# Side-chain changes in a minibinder for a cyanobacterial DUF4332 protein

A binder at this site must cover leucine-rich helical surfaces while accommodating the charged side chains and exposed backbone groups beside them. The target is a DUF4332 domain-containing protein from Cyanophyceae, and the binder is an 89-residue minibinder.

Target sequence: MIYDWSIGDLPGLNKSECAQLQQLGINTTRQLLQIAPDAATKQQLAISLGTKIQYVNKLVALADLSRLAGVGCQYNGLLLHTGIVSVRQLAQMPAHKLHQQLLRLHVATLQRRDLCPDLTQVQSWIKQSQELI

Starting binder: SAEERLRAALSRLYDTMRARLLKRGVSEKDIPALFISFVFIVLLFSREPNAPPEYKFDFEDDDSDEEIDRKLDRKFVRFAKKRGYDATQ

Modelled complex:
Amino acid sequence: MIYDWSIGDLPGLNKSECAQLQQLGINTTRQLLQIAPDAATKQQLAISLGTKIQYVNKLVALADLSRLAGVGCQYNGLLLHTGIVSVRQLAQMPAHKLHQQLLRLHVATLQRRDLCPDLTQVQSWIKQSQELI
Amino acid sequence: SAEERLRAALSRLYDTMRARLLKRGVSEKDIPALFISFVFIVLLFSREPNAPPEYKFDFEDDDSDEEIDRKLDRKFVRFAKKRGYDATQ
């Protein structure tokens, strides 16, 4: 199942950047992914937005991960913070390894394991990513 | 350290926000998801110069823990509102 989000739902955009994307005809996360599929197009987009390539890379990664129904805009930031930048990369992750990385991240960031998604949820994300690629 | 202070403040924030959201009838499953989204999105963008103000940790070196908690409270309330949740006291 693939989700397509309004560009305004993508976290991290300021109002000016959102308006600029919309003026470029980019109104959804799908359209963002279509316009910026590679490093050269991401660089062009960064120039158009007056921002750094690293910022555009974060936005595109969040958009890509948001396509998964179980991830959306709720867990795309968490996954990016573990170093997962795409659905293709997520599809290659062993579920137990990713779950352990998430547990370490929750302890290090919040001192709380109880907030970490459980193994079943992580397995579902990986299965969804494998079905999508 | 500043990181340890922020970690403790985020843990206190969760306890506060869970209590408020439960009183408003928010599902117990939705509360951790919303909070985790806030934390990791803010951490991704907090050092970006152009990031929206609600994603920046704008703490002063002389802020007390109470001032830090108030700043985080306001940021979470704004974030939650964009997601359709009322996290006000």

All structures and outcomes here reflect how a prediction model sees the interface, and none is a laboratory measurement. Each step makes one change to the binder and is compared with the running best, initially the starting design. A change is carried forward only if it comes out ahead.

## The helical face

Step 1, R83L in helix 3, comes out level in the prediction. The arginine hydrogen-bonds to the backbone of target C73, whereas leucine has no side-chain donor and finds no lasting contact. That bond appears dispensable.

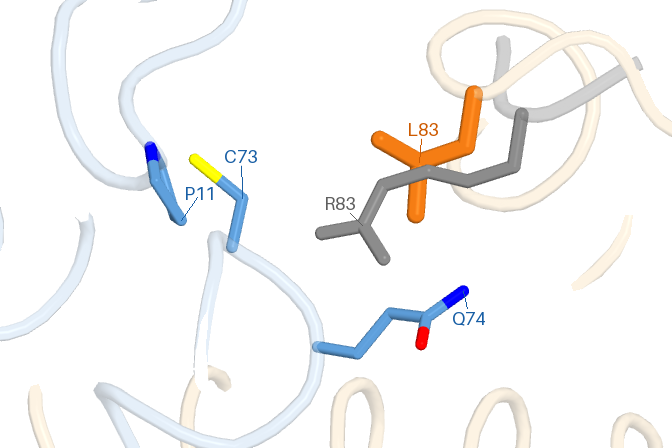
R83L beside target P11, C73 and Q74, with the old side chain in gray, the new one in orange and target residues in blue. Only one of the repeated predictions is pictured each time, with dashes for its possible hydrogen bonds; the description keeps to bonds found in a majority of the models.

Step 2, F40I in helix 2, falls far behind. Phenylalanine lies against target L78, H81, L105 and T109, while isoleucine reaches only G77 and L78. Binder R7 and S37 also lose contacts. The smaller, branched side chain probably cannot span the surface that the ring covers.

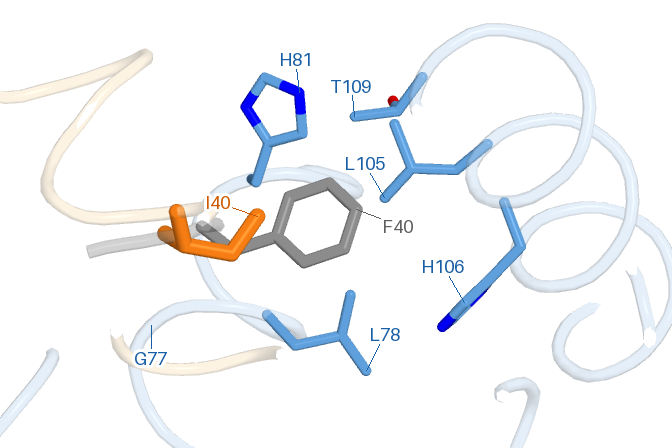
F40I among target G77, L78, H81, L105 and T109.

With L10F in helix 1, step 3 comes out ahead and becomes the running best. Both side chains touch target L110 alone, so the contacts do not explain the gain, although a broad ring may cover that leucine more fully.

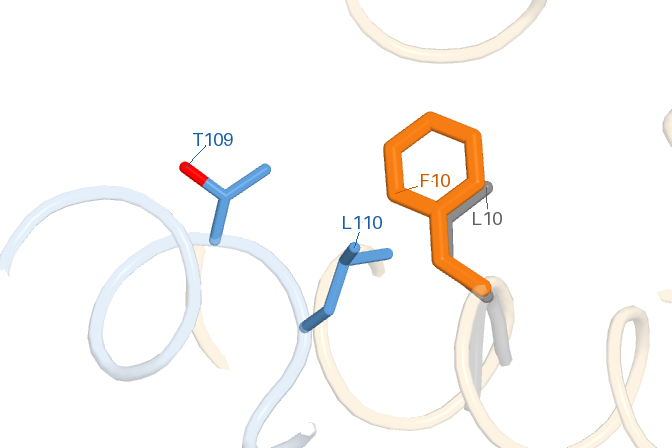
L10F near target T109 and L110.

Step 4 makes I36L in helix 2, and the prediction puts it behind. Leucine keeps target H106 and L115 but loses L78, and binder S37 gives up a hydrogen bond to the backbone of target Q74. Since the two side chains are isomers, shape is the likely difference.

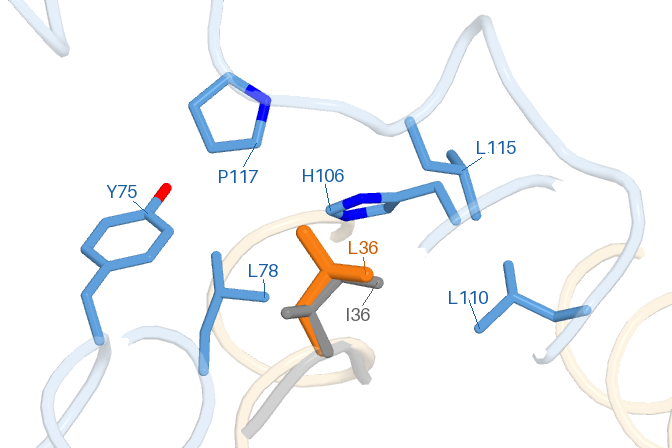
I36L with target Y75, L78, H106 and L115.

S37L, next along helix 2, comes out behind in step 5. Serine hydrogen-bonds to the backbone of target C73 and Q74. Leucine still touches Q74 but makes neither bond, and binder F45 and Y55 lose contact with target P11. A small hydroxyl seems better suited to this exposed backbone.

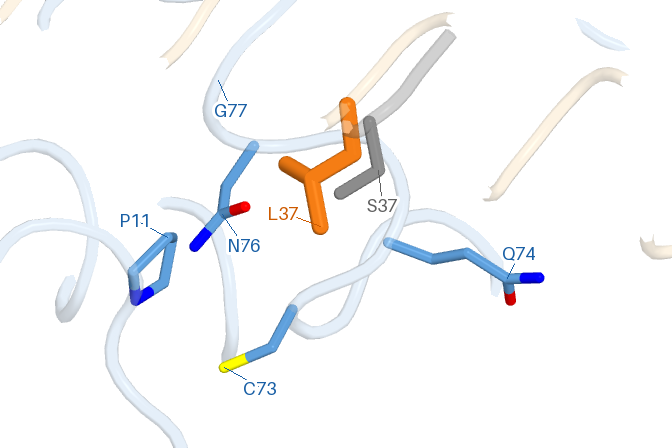
S37L alongside target P11, C73 and Q74.

In step 6, L43Y in helix 2 ties with the running best. Tyrosine retains the leucine's contact with target H81 and extends to T109. There appears to be room for a ring, but the extra reach brings no predicted benefit.

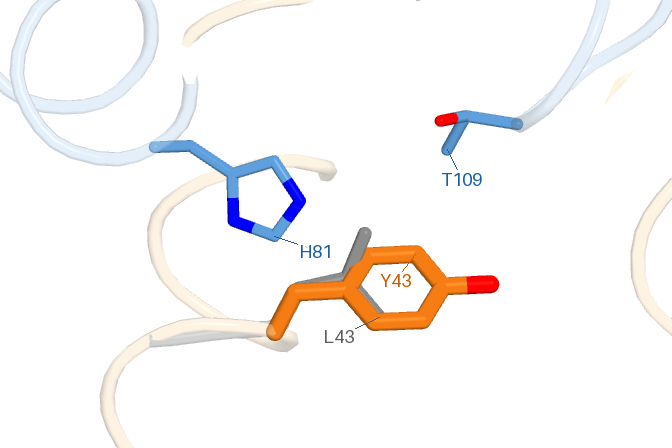
L43Y with target H81 and T109.

Step 7, V39Y in the same helix, also comes out even. Valine touches target L110, and tyrosine adds T109. Meanwhile binder F10 loses target L110, and binder R7 loses its hydrogen bond to target A108, so gains and losses may cancel.

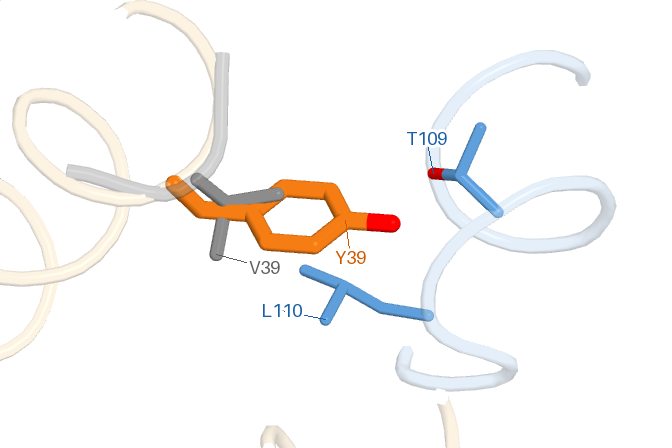
V39Y next to target T109 and L110.

Step 8 introduces R7P in helix 1, which comes out ahead in the prediction and is kept alongside L10F. Arginine lies along target A108 through Q111 and bonds to the A108 backbone. Proline touches only T109 and Q111, but binder S11 gains packing and a backbone hydrogen bond with target R112. Although proline often disrupts helices, here it may let the neighboring turn settle against the target.

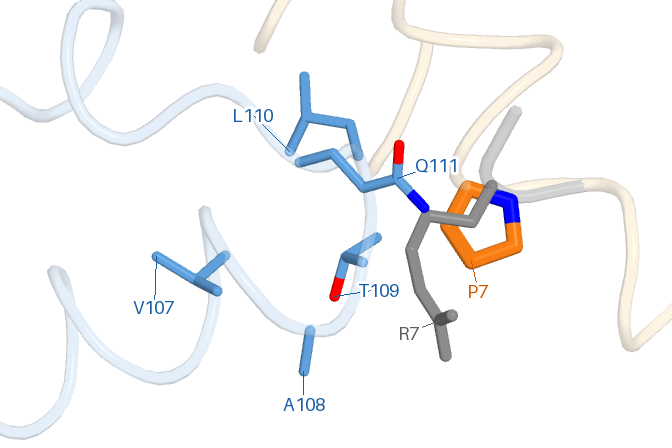
R7P beside the target stretch from V107 to Q111.

## The loop after helix 2

E48R leaves the prediction essentially unchanged in step 9. The loop glutamate forms a salt bridge with target K58. Arginine instead pairs with target E17 and hydrogen-bonds to T51 and the G12 backbone, while both residues rest against target Y55. With partners of both signs nearby, either charge seems acceptable.

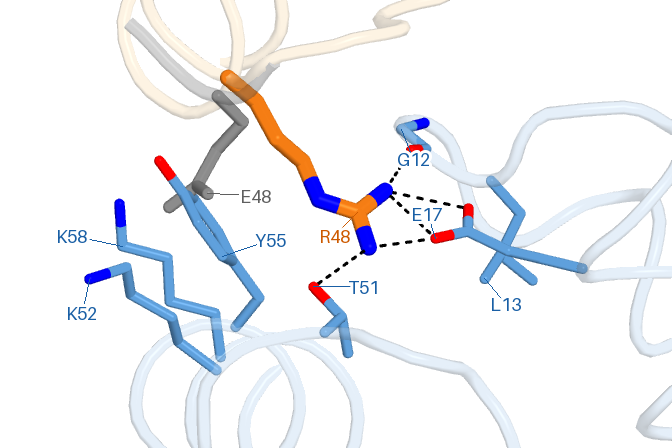
E48R among target G12, E17, T51, Y55 and K58.

Step 10, P52D in the same loop, comes out level. Proline rests on target G12, L13 and N14, whereas aspartate forms a backbone-to-backbone hydrogen bond with G12. Binder N50 also gains a bond to target T51, so polar contacts may offset the lost packing.

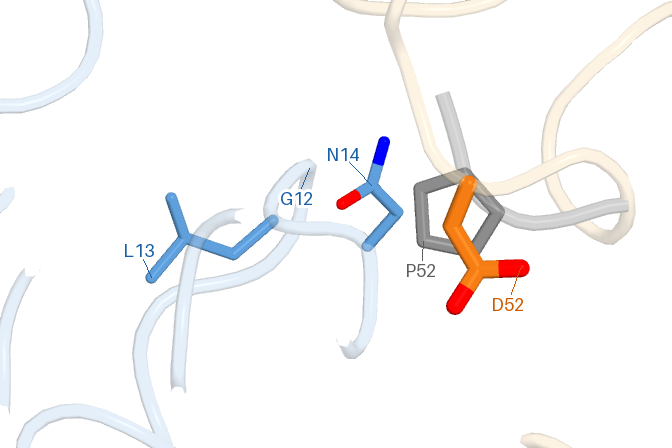
P52D against target G12, L13 and N14.

## Helix 2 and the adjoining face of helix 1

In step 11, A33Q in helix 2 is neither ahead nor behind. Alanine touches target Q74 and Y75, and the longer glutamine keeps only Y75. The Q74 contact apparently contributes little.

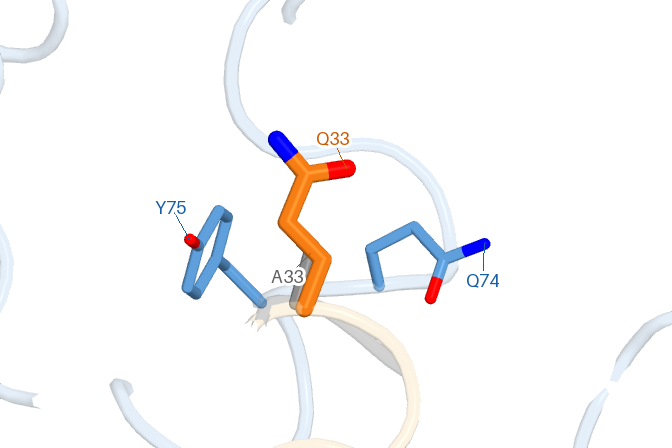
A33Q near target Q74 and Y75.

Step 12, I41S in helix 2, comes out ahead and joins L10F and R7P in the running best. Serine preserves the contact with target P11. Binder Y55 gains a hydrogen bond to the backbone of target G12, although binder I36 loses target H106 and L110. Less bulk may allow a better fit against the target's loop.

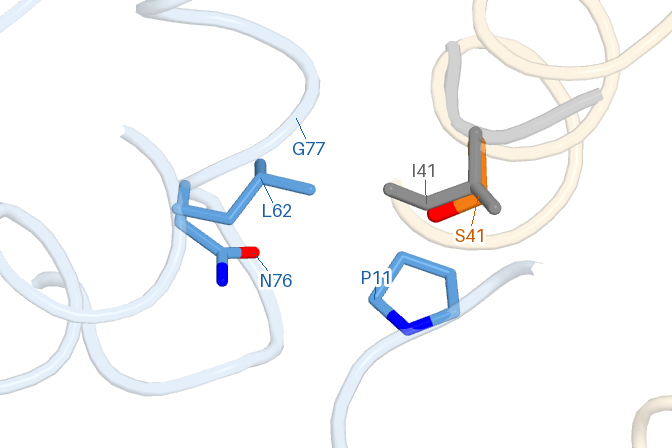
I41S with target P11, L62, N76 and G77.

The prediction rates step 13, P32V in helix 2, on a par with the running best. Proline and valine both meet target L115, and either compact nonpolar side chain seems sufficient.

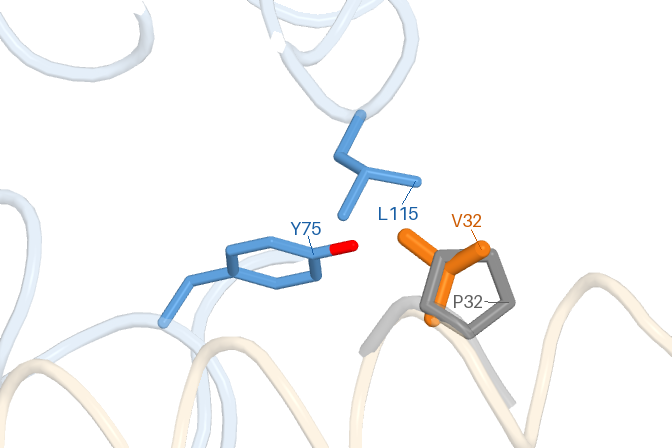
P32V beside target Y75 and L115.

Step 14 makes L44N in helix 2 and comes out even. Leucine lies against target G77 and L80. Asparagine keeps L80 and the backbone hydrogen bond to target K58, and adds bonds to target H81 and the G77 backbone. These may balance losses elsewhere, including the bond from binder S37 to target C73.

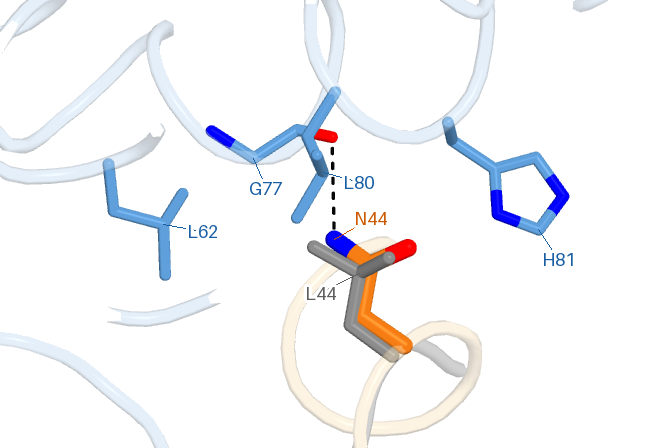
L44N among target G77, L80 and H81.

A8K in helix 1 makes no appreciable difference in step 15. Alanine only grazes target Q111, while lysine is long enough to lie against it. Such a contact between flexible polar side chains probably adds little.

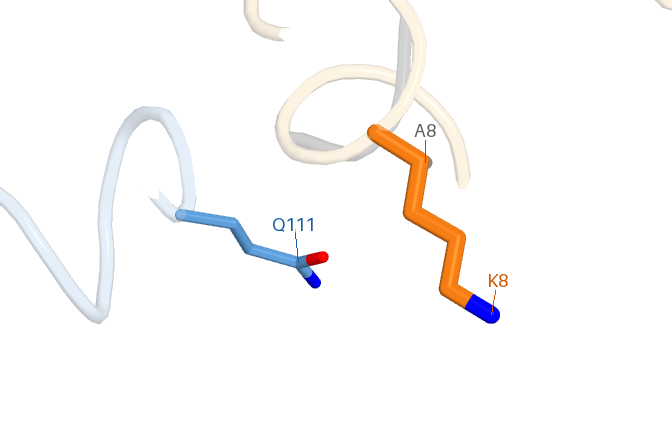
A8K next to target Q111.

With S11V in helix 1, step 16 falls behind in the prediction. Valine touches target L110 and Q111 but loses the serine's packing and backbone hydrogen bond with R112. Binder Y55 also loses its bond to target G12. The branched side chain may shift how the helix sits.

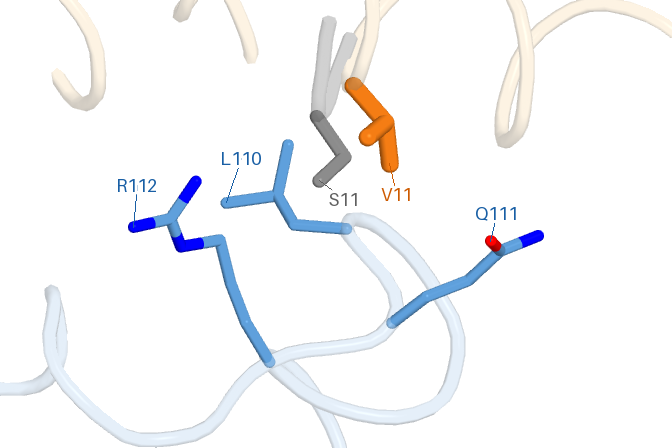
S11V alongside target L110, Q111 and R112.

Step 17, L44Y in helix 2, comes out behind. Tyrosine touches target K58, L80 and H81, but the G77 contact and the backbone hydrogen bond to K58 disappear. Leucine and asparagine both keep that bond, which suggests that size matters more here than polarity.

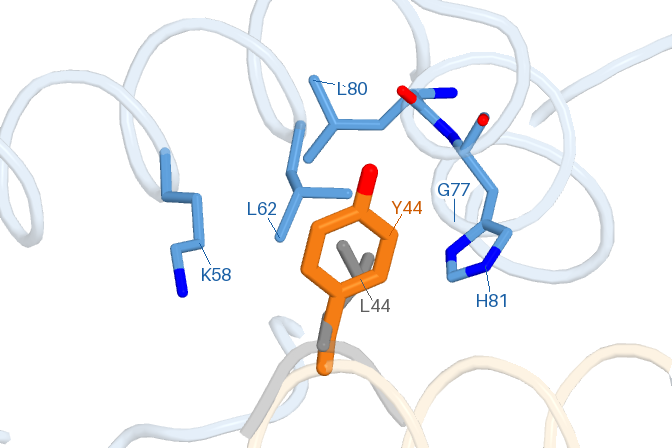
L44Y with target K58, G77, L80 and H81.

## The whole interface

The best design overall combines R7P, L10F and I41S. It comes out far ahead of the start, and its interface is predicted with confidence.

Final binder: SAEERLPAAFSRLYDTMRARLLKRGVSEKDIPALFISFVFSVLLFSREPNAPPEYKFDFEDDDSDEEIDRKLDRKFVRFAKKRGYDATQ

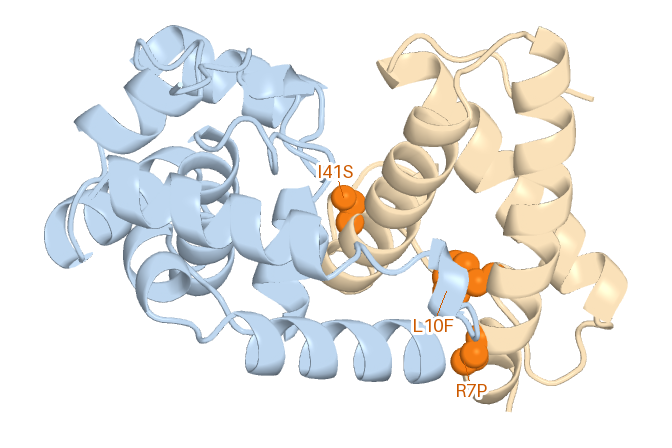
The final complex, with the target in pale blue, the binder in pale orange and the side chains changed by R7P, L10F and I41S as orange spheres.

The predictions favor a nonpolar center on binder helix 2. An aromatic ring at binder position 40 spans target L78, H81, L105 and T109, and isoleucine at binder position 36 links target L78 and L115. On helix 1, they prefer phenylalanine at position 10, against target L110, and proline over arginine at position 7. Binder F35 and F45 extend the packing and D15 pairs with target R112, though no step tests these three.

Around this center, the predictions favor small side chains: serine at binder position 11 beside target R112, at 37 against the backbone of target C73, and at 41 beside target P11. Binder position 44 accepts a medium-sized residue, polar or not, while the changes tried at 8, 32, 33, 39, 43, 48, 52 and 83 make little difference. The predictions argue against trading the ring at 40 for isoleucine, moving the branch at 36, replacing serine at 11 or 37 with a larger nonpolar residue, and placing a bulky tyrosine at 44.